Nanobody binding to a Naegleria RRM domain

This site on an RRM domain-containing protein from Naegleria sets oily loop residues beside acidic side chains and exposed backbone. A binder has to cover the nonpolar surface without stranding the polar groups around it. None of these binders has been made or assayed, and all structures and outcomes are computed.

Target: MQNNTSMMKQRLNEEKDKDPEFLKRTICVLELPFVVDEQQVGNFFKKCDGGVKRLEIIRSGALVFSAAFVEFNKQKGKKKAIELSEKVGQEYDVIILSSEDFLEDKIPTRKEASKSAGSKNTTGGPCKNQ

Starting nanobody: QVQLVESGGGLVQPGGRLRLSCAASGFTRPVNDTQWYRQSPGTERELVAAILTGWGIIDYGDSVKGRFTISRDNAKTTVYLEMNSLKPEDTATYYCSALQGGRAYWGRGTQVTVSS

The predicted pose of the binder on its target:
Amino acid sequence: MQNNTSMMKQRLNEEKDKDPEFLKRTICVLELPFVVDEQQVGNFFKKCDGGVKRLEIIRSGALVFSAAFVEFNKQKGKKKAIELSEKVGQEYDVIILSSEDFLEDKIPTRKEASKSAGSKNTTGGPCKNQ
Amino acid sequence: QVQLVESGGGLVQPGGRLRLSCAASGFTRPVNDTQWYRQSPGTERELVAAILTGWGIIDYGDSVKGRFTISRDNAKTTVYLEMNSLKPEDTATYYCSALQGGRAYWGRGTQVTVSS
């Protein structure tokens, strides 16, 4: 979705200009189904270390997909979300990446998943107490 | 070949009932995210219902809430749209869509006509 990318970059740069540490706590979620709302995204990441500070969904002209950025309260929460991003992205069919990589157009390529792996949904999203 | 096939459309009187089916085949991974859209001539395609099982979401367009129900069989190969209390304004081509891998796949559509 071409317009989601441009709008996301604009919003991330605006927030970075207000707070130089913003990107260090922030991830991007791409190819998010359009009907997923802010509460559902927040609940998805709520168990990452320190929790979600805020998030914003970008719905720019797309009918079926949106994108979001998620700002965590702590860098540790972002770091944990990124560490789990490949597995979680495959299970929920989204792309999760750092805001820095997104701004540099370093979008991860989807890895081909084993048909037997990830077939069972895990409850509660990427960050879990262990 | 990836394929979505809608069925169950037809002609029905106002107040009537229809059940649409969307059968998916050829996908290499299970289809977890399915939506129904509809379109009348001269209008834009609009969302009718969505079932996103990974996210735990079932959602409906405002004009069909309380009258339509989306569901999915246990084998996860077919998604249904149960349409009750049909009105002439529900007349449209109904399309099934699957979201996978950052892409939207579409069926060819099935016609629903609500008329006396």

Numbering is sequential along each chain rather than by an antibody scheme. Initially, the binder's CDR2 rests on target L32, P33, V35, V36, Q40 and F44, while CDR3 meets P33, V64, F65 and D93. Substitutions are always in the binder, and each mutant is compared with the parent sequence, the best design up to that point.

The first mutant carries N32→R in CDR1 and D59→V in CDR2, and the modelled interaction gets stronger. Binder N32 has no steady partner, whereas the longer arginine hydrogen-bonds to the backbone of target E91. Valine settles against target V35, which the aspartate only grazes. Either could supply the gain, and both enter the parent sequence.

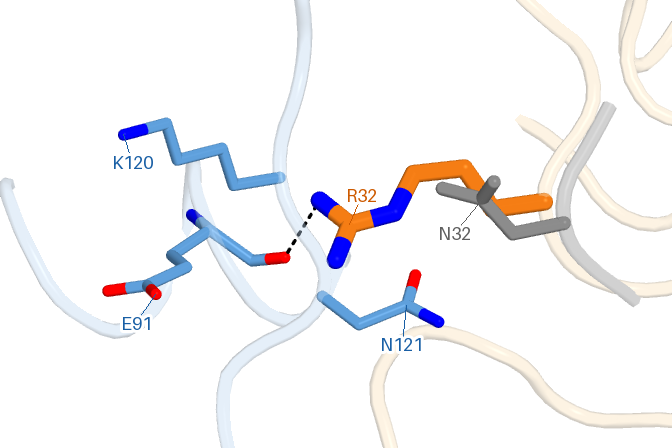
N32→R near target E91, K120 and N121, with the old side chain gray, the new one orange and target residues blue. Throughout, dashed lines are the polar contacts of just the one model drawn; the text follows the consensus of the predictions, so the two can differ.

With R32→I, Q35→N, V59→L and G102→A, predicted affinity is far lower. No reliable binding pose emerges. Isoleucine cannot make arginine's hydrogen bond, and alanine adds bulk near target E31, F65 and R110, but the cause cannot be assigned.

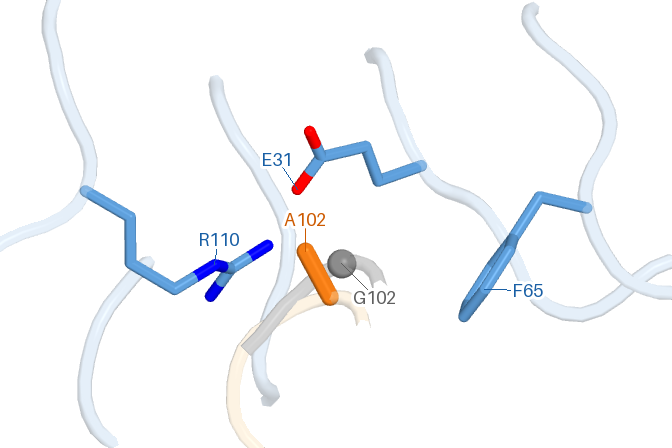
G102→A beside target E31, F65 and R110.

L52→I, T53→N, G54→R and G102→P together make the modelled interaction much weaker. Binder I52 keeps leucine's contacts with target P33 and V35, position 53 stays unengaged, and R54 gains backbone hydrogen bonds and a salt bridge to target D93. However, with proline now against target R110, binder G101 loses its backbone bond to D93, perhaps because CDR3 is distorted.

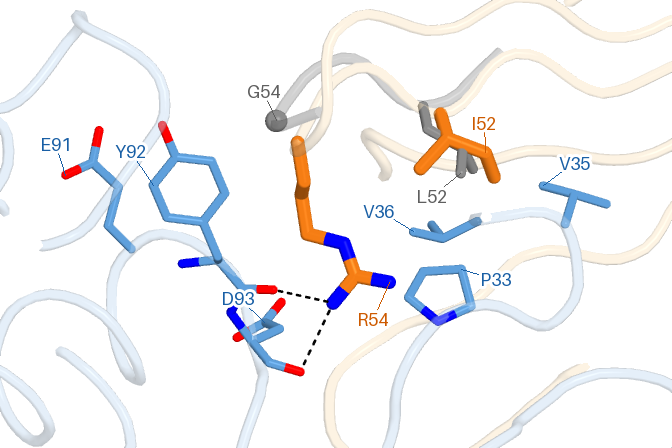
G54→R and L52→I with target P33, V35, Y92 and D93.

On its own, L52→Y gives far lower predicted affinity. Tyrosine still lies on target P33 and V35, but the binder's framework W106 comes off target V64. The larger ring may shift the way the whole nanobody sits.

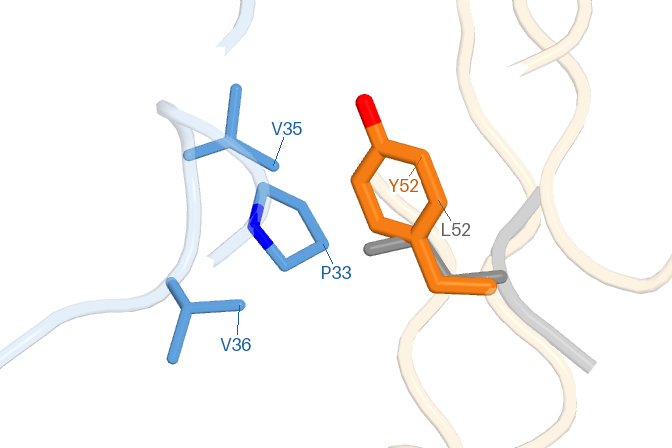
L52→Y against target P33, V35 and V36.

The modelled interaction gets much weaker with L99→F and A104→R in CDR3. Leucine spans target P33, V64 and F65, while phenylalanine keeps only F65 of these and meets the acidic D93. Binder R104 hardly reaches the target, and W106 again leaves V64. The ring probably fits this nonpolar patch poorly, though it is not tested alone.

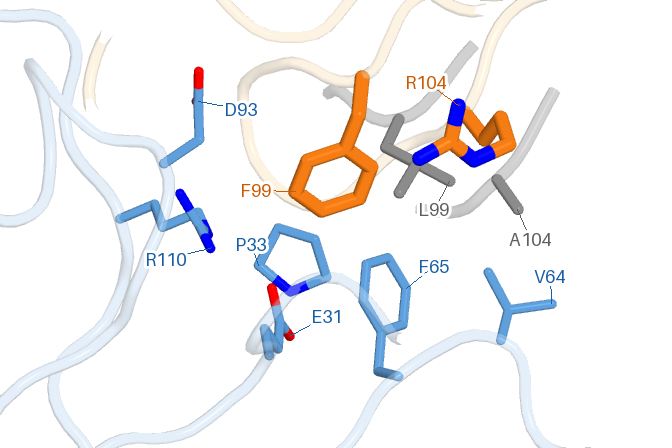
L99→F and A104→R near target P33, V64, F65 and D93.

Predicted affinity is lower for the mutant combining R32→N, T53→I, I57→V and V59→D. Binder position 53 remains out of contact, and V57 still meets target Q40. The reversions give up the bond to target E91 and the packing on V35, which is the likeliest explanation.

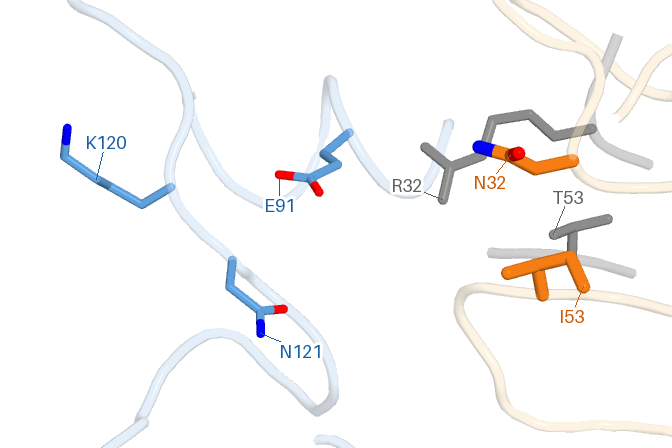
R32→N and T53→I, shown with target E91, K120 and N121.

G54→V, I57→V, V59→A and G101→A leave predicted affinity about the same. Binder V54 adds packing on target Y92, while the other positions keep their contacts with target Q40, V35 and D93. These modest nonpolar side chains seem tolerated as a set, but the parent sequence is retained.

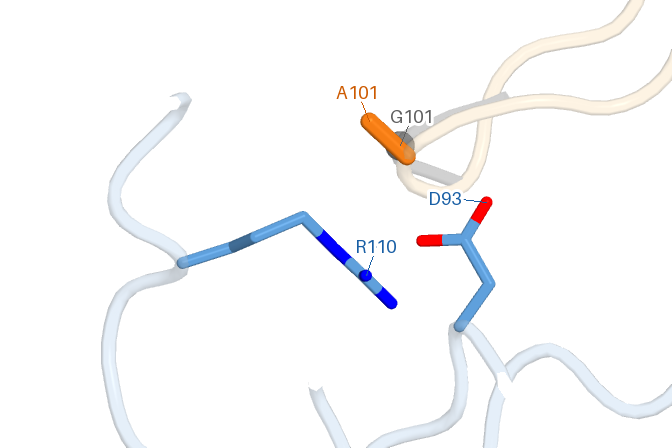
G101→A next to target D93 and R110.

For R32→E, L52→Y, I57→Y and R103→I, the modelled interaction is far weaker. The mutant finds no dependable pose. Binder Y52 is already costly alone, and glutamate at position 32 would replace a hydrogen-bond donor with a negative charge near target E91.

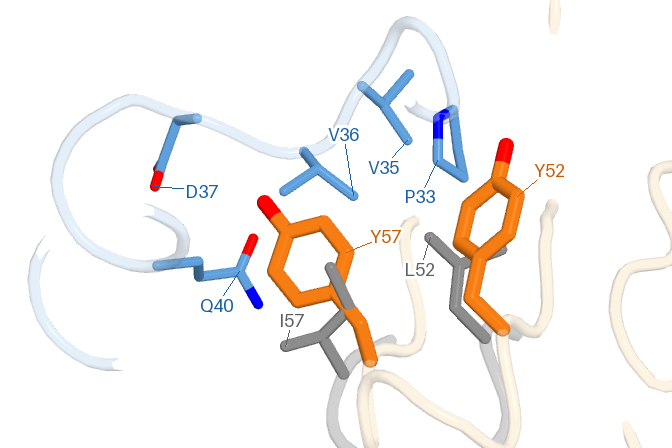
L52→Y and I57→Y near target P33, V35, V36 and Q40.

Q100→A with G102→K lowers predicted affinity sharply. Alanine loses glutamine's faint contact with target D93, and lysine lies against target E31. Binder G101 loses its bond to D93, as it does beside P102, suggesting that this loop needs glycine's small size or flexibility at 102.

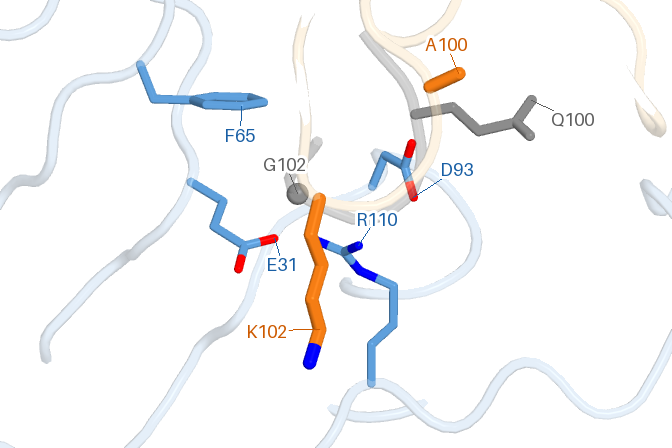
G102→K and Q100→A with target E31, F65, D93 and R110.

A mutant with T28→A, A50→T, L52→I and G102→P has much lower predicted affinity. No convincing complex is modelled. Alanine cannot keep threonine's hydrogen bond to target E112, and binder T50 and I52 would put branched side chains by target V35. The I52 and P102 pair also recurs from an earlier weak mutant.

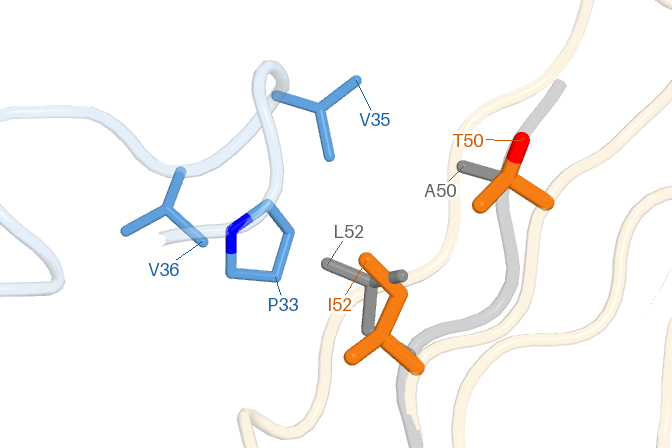
L52→I and A50→T beside target P33, V35 and V36.

With W55→Y alone, the modelled interaction gets stronger. Tryptophan lies against target L32, V36 and F44. Tyrosine gives up L32, keeps V36 and F44, and adds P33 and Y92, including a hydrogen bond to the Y92 backbone. The smaller ring appears to suit both the oily and polar parts of this pocket, and Y55 joins the parent sequence.

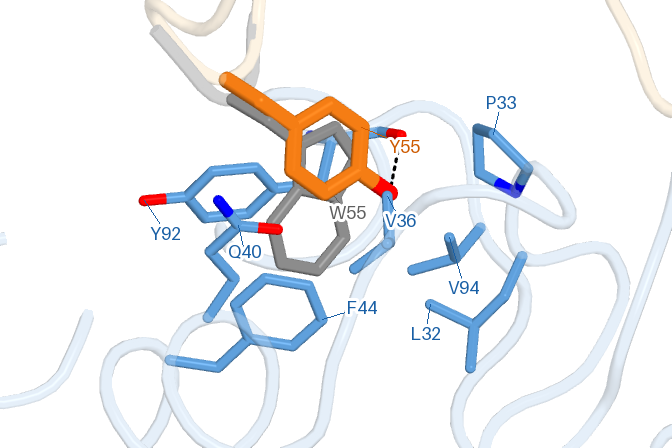
W55→Y among target L32, P33, V36, F44 and Y92.

Predicted affinity falls steeply with Y55→S and L99→V. The binder no longer has a well-defined pose. Both side chains shrink, presumably uncovering target V36 and F44 on one side and V64 and F65 on the other.

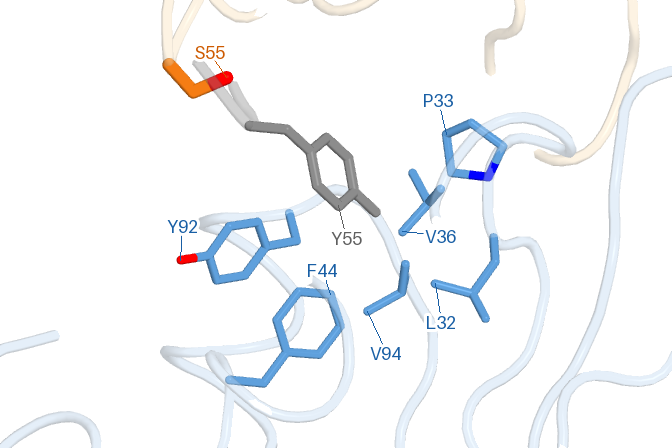
Y55→S laid onto the parent's pose, with target P33, V36, F44 and Y92.

R32→P and Y55→W weaken the modelled interaction. Proline loses arginine's bonds to the backbone of target Q90 and E91, although binder R29 takes them over. Tryptophan returns to its earlier contacts and drops target P33 and Y92, which may be enough to explain the decline.

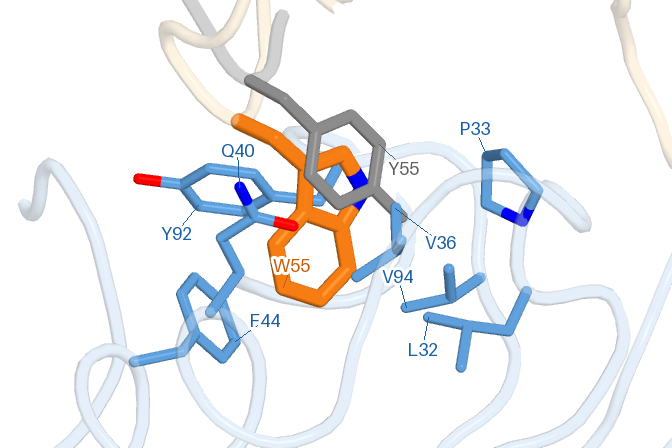
Y55→W with target L32, P33, V36, F44 and Y92.

The combination R29→G, Q35→R, Y55→R and V59→T yields far lower predicted affinity. Its placement on the target is uncertain. Arginines at binder positions 35 and 55 would bring charge onto the nonpolar surface around target P33, V35 and F44, a plausible but unisolated cause.

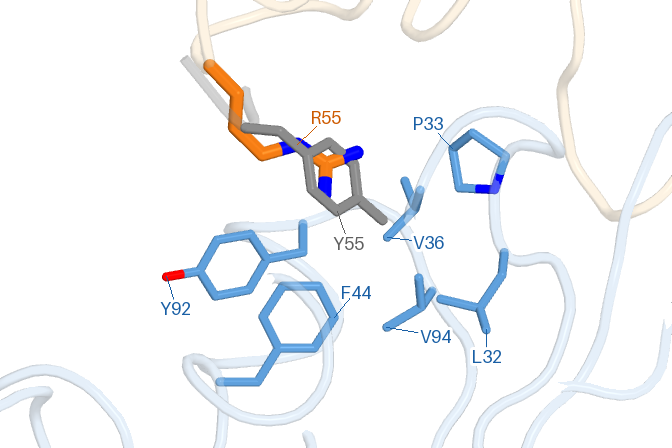
Y55→R near target P33, V36, F44 and Y92.

L52→G by itself makes the modelled interaction far weaker. No trustworthy pose remains once the side chain covering target P33 and V35 is gone. Taken with the tyrosine mutant, this suggests that the site needs something close to leucine in size.

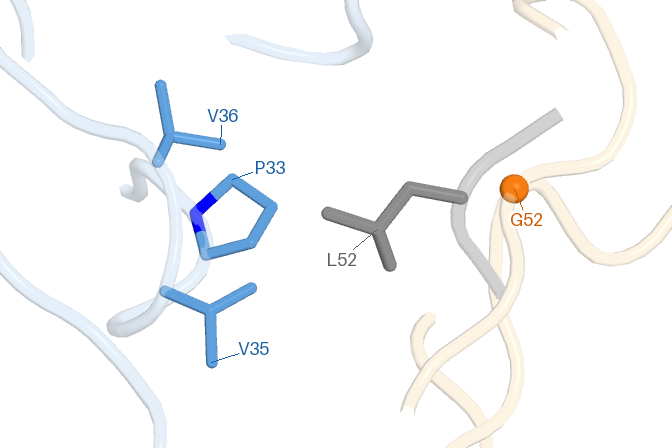
L52→G laid onto the parent's pose, with target P33, V35 and V36.

With D33→I, G54→N, I57→T and G101→R, predicted affinity is higher. Isoleucine only brushes target P33, but it removes a negative charge close to target D93. Binder N54 adds a hydrogen bond to the E91 backbone, and T57 keeps the contact with Q40. Binder R101 preserves the backbone bond to D93 and packs against target R110, where glycine had a hydrogen bond. Relief of repulsion and the new contacts may all contribute, and the whole set enters the parent sequence.

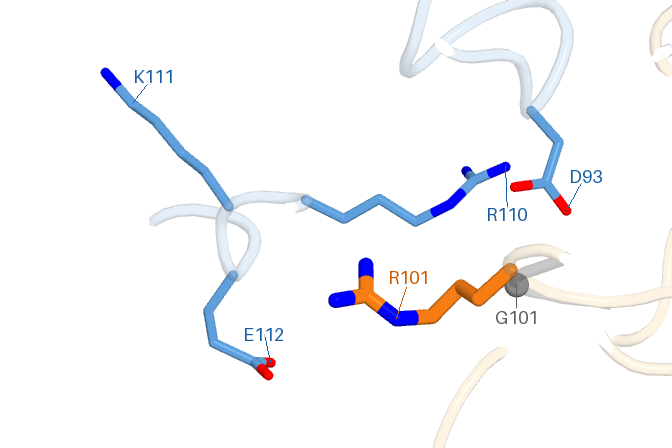
G101→R beside target D93, R110, K111 and E112.

The modelled interaction becomes much weaker with Y55→W and L99→I. Tryptophan keeps the bond to target Y92 this time, but trades P33 for L32. Isoleucine holds F65 and loses P33 and V64, perhaps because branching next to the backbone limits its reach.

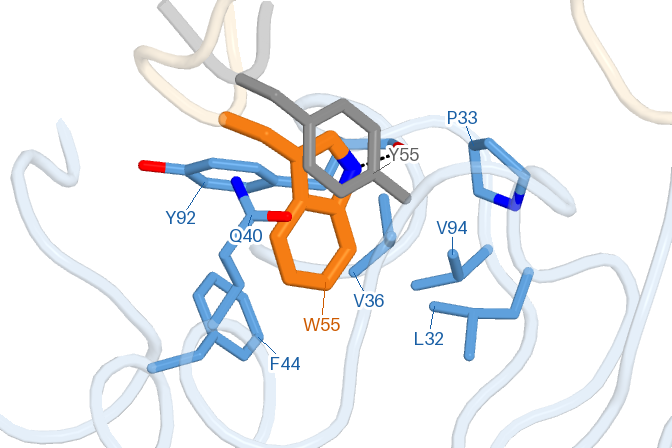
Y55→W against target L32, P33, V36, F44 and Y92.

N54→K, Y55→W, R103→L and A104→Y give far lower predicted affinity. Lysine forms a salt bridge with target E91, tryptophan spreads across more of its pocket, and binder L103 stays peripheral. Binder Y104 lands on target L63 and F65, while L99 and W106 both lose V64. The added bulk may pry that part of the interface open.

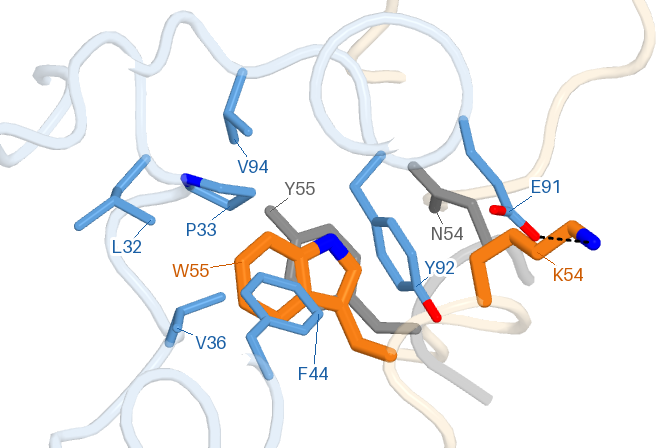
Y55→W and N54→K with target V36, F44, E91 and Y92.

The best design overall carries N32→R, D33→I, G54→N, W55→Y, I57→T, D59→V and G101→R. It has a confidently modelled interface and far higher predicted affinity than the starting nanobody.

Final nanobody: QVQLVESGGGLVQPGGRLRLSCAASGFTRPVRITQWYRQSPGTERELVAAILTNYGTIVYGDSVKGRFTISRDNAKTTVYLEMNSLKPEDTATYYCSALQRGRAYWGRGTQVTVSS

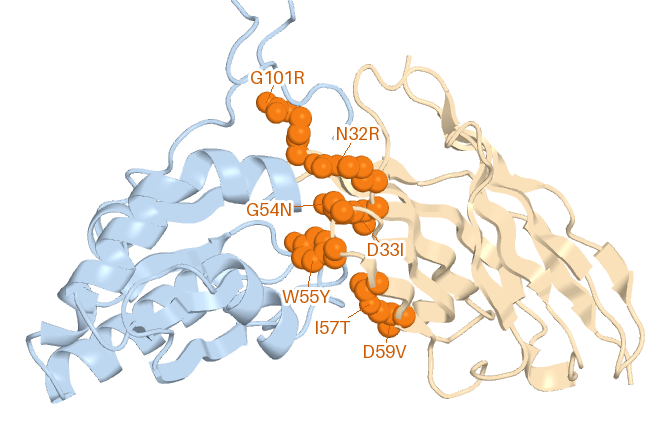
The final complex, with the target pale blue, the binder pale orange and side chains that differ from the start as orange spheres.

The predictions favor a closely fitted nonpolar core: binder L52 on target P33 and V35, binder L99 on target P33, V64 and F65, and tyrosine at 55 between target F44 and Y92. The binder's framework Y37 and W106 cover target V64, and a small nonpolar residue at 59 suits target V35. Around that core, they favor hydrogen bonds to the target backbone, from binder R32 and N54 to Q90 and E91, from position 101 to D93, and from G102 to E31, though these are never tested singly.

They disfavor resizing binder L52 and, on the evidence of combined substitutions, replacing L99 or G102, enlarging A104, or placing acids at 32, 33 or 59. New salt bridges do not rescue predicted affinity in mutants that lose the packing on target V64 or the backbone bond from binder position 101 to D93.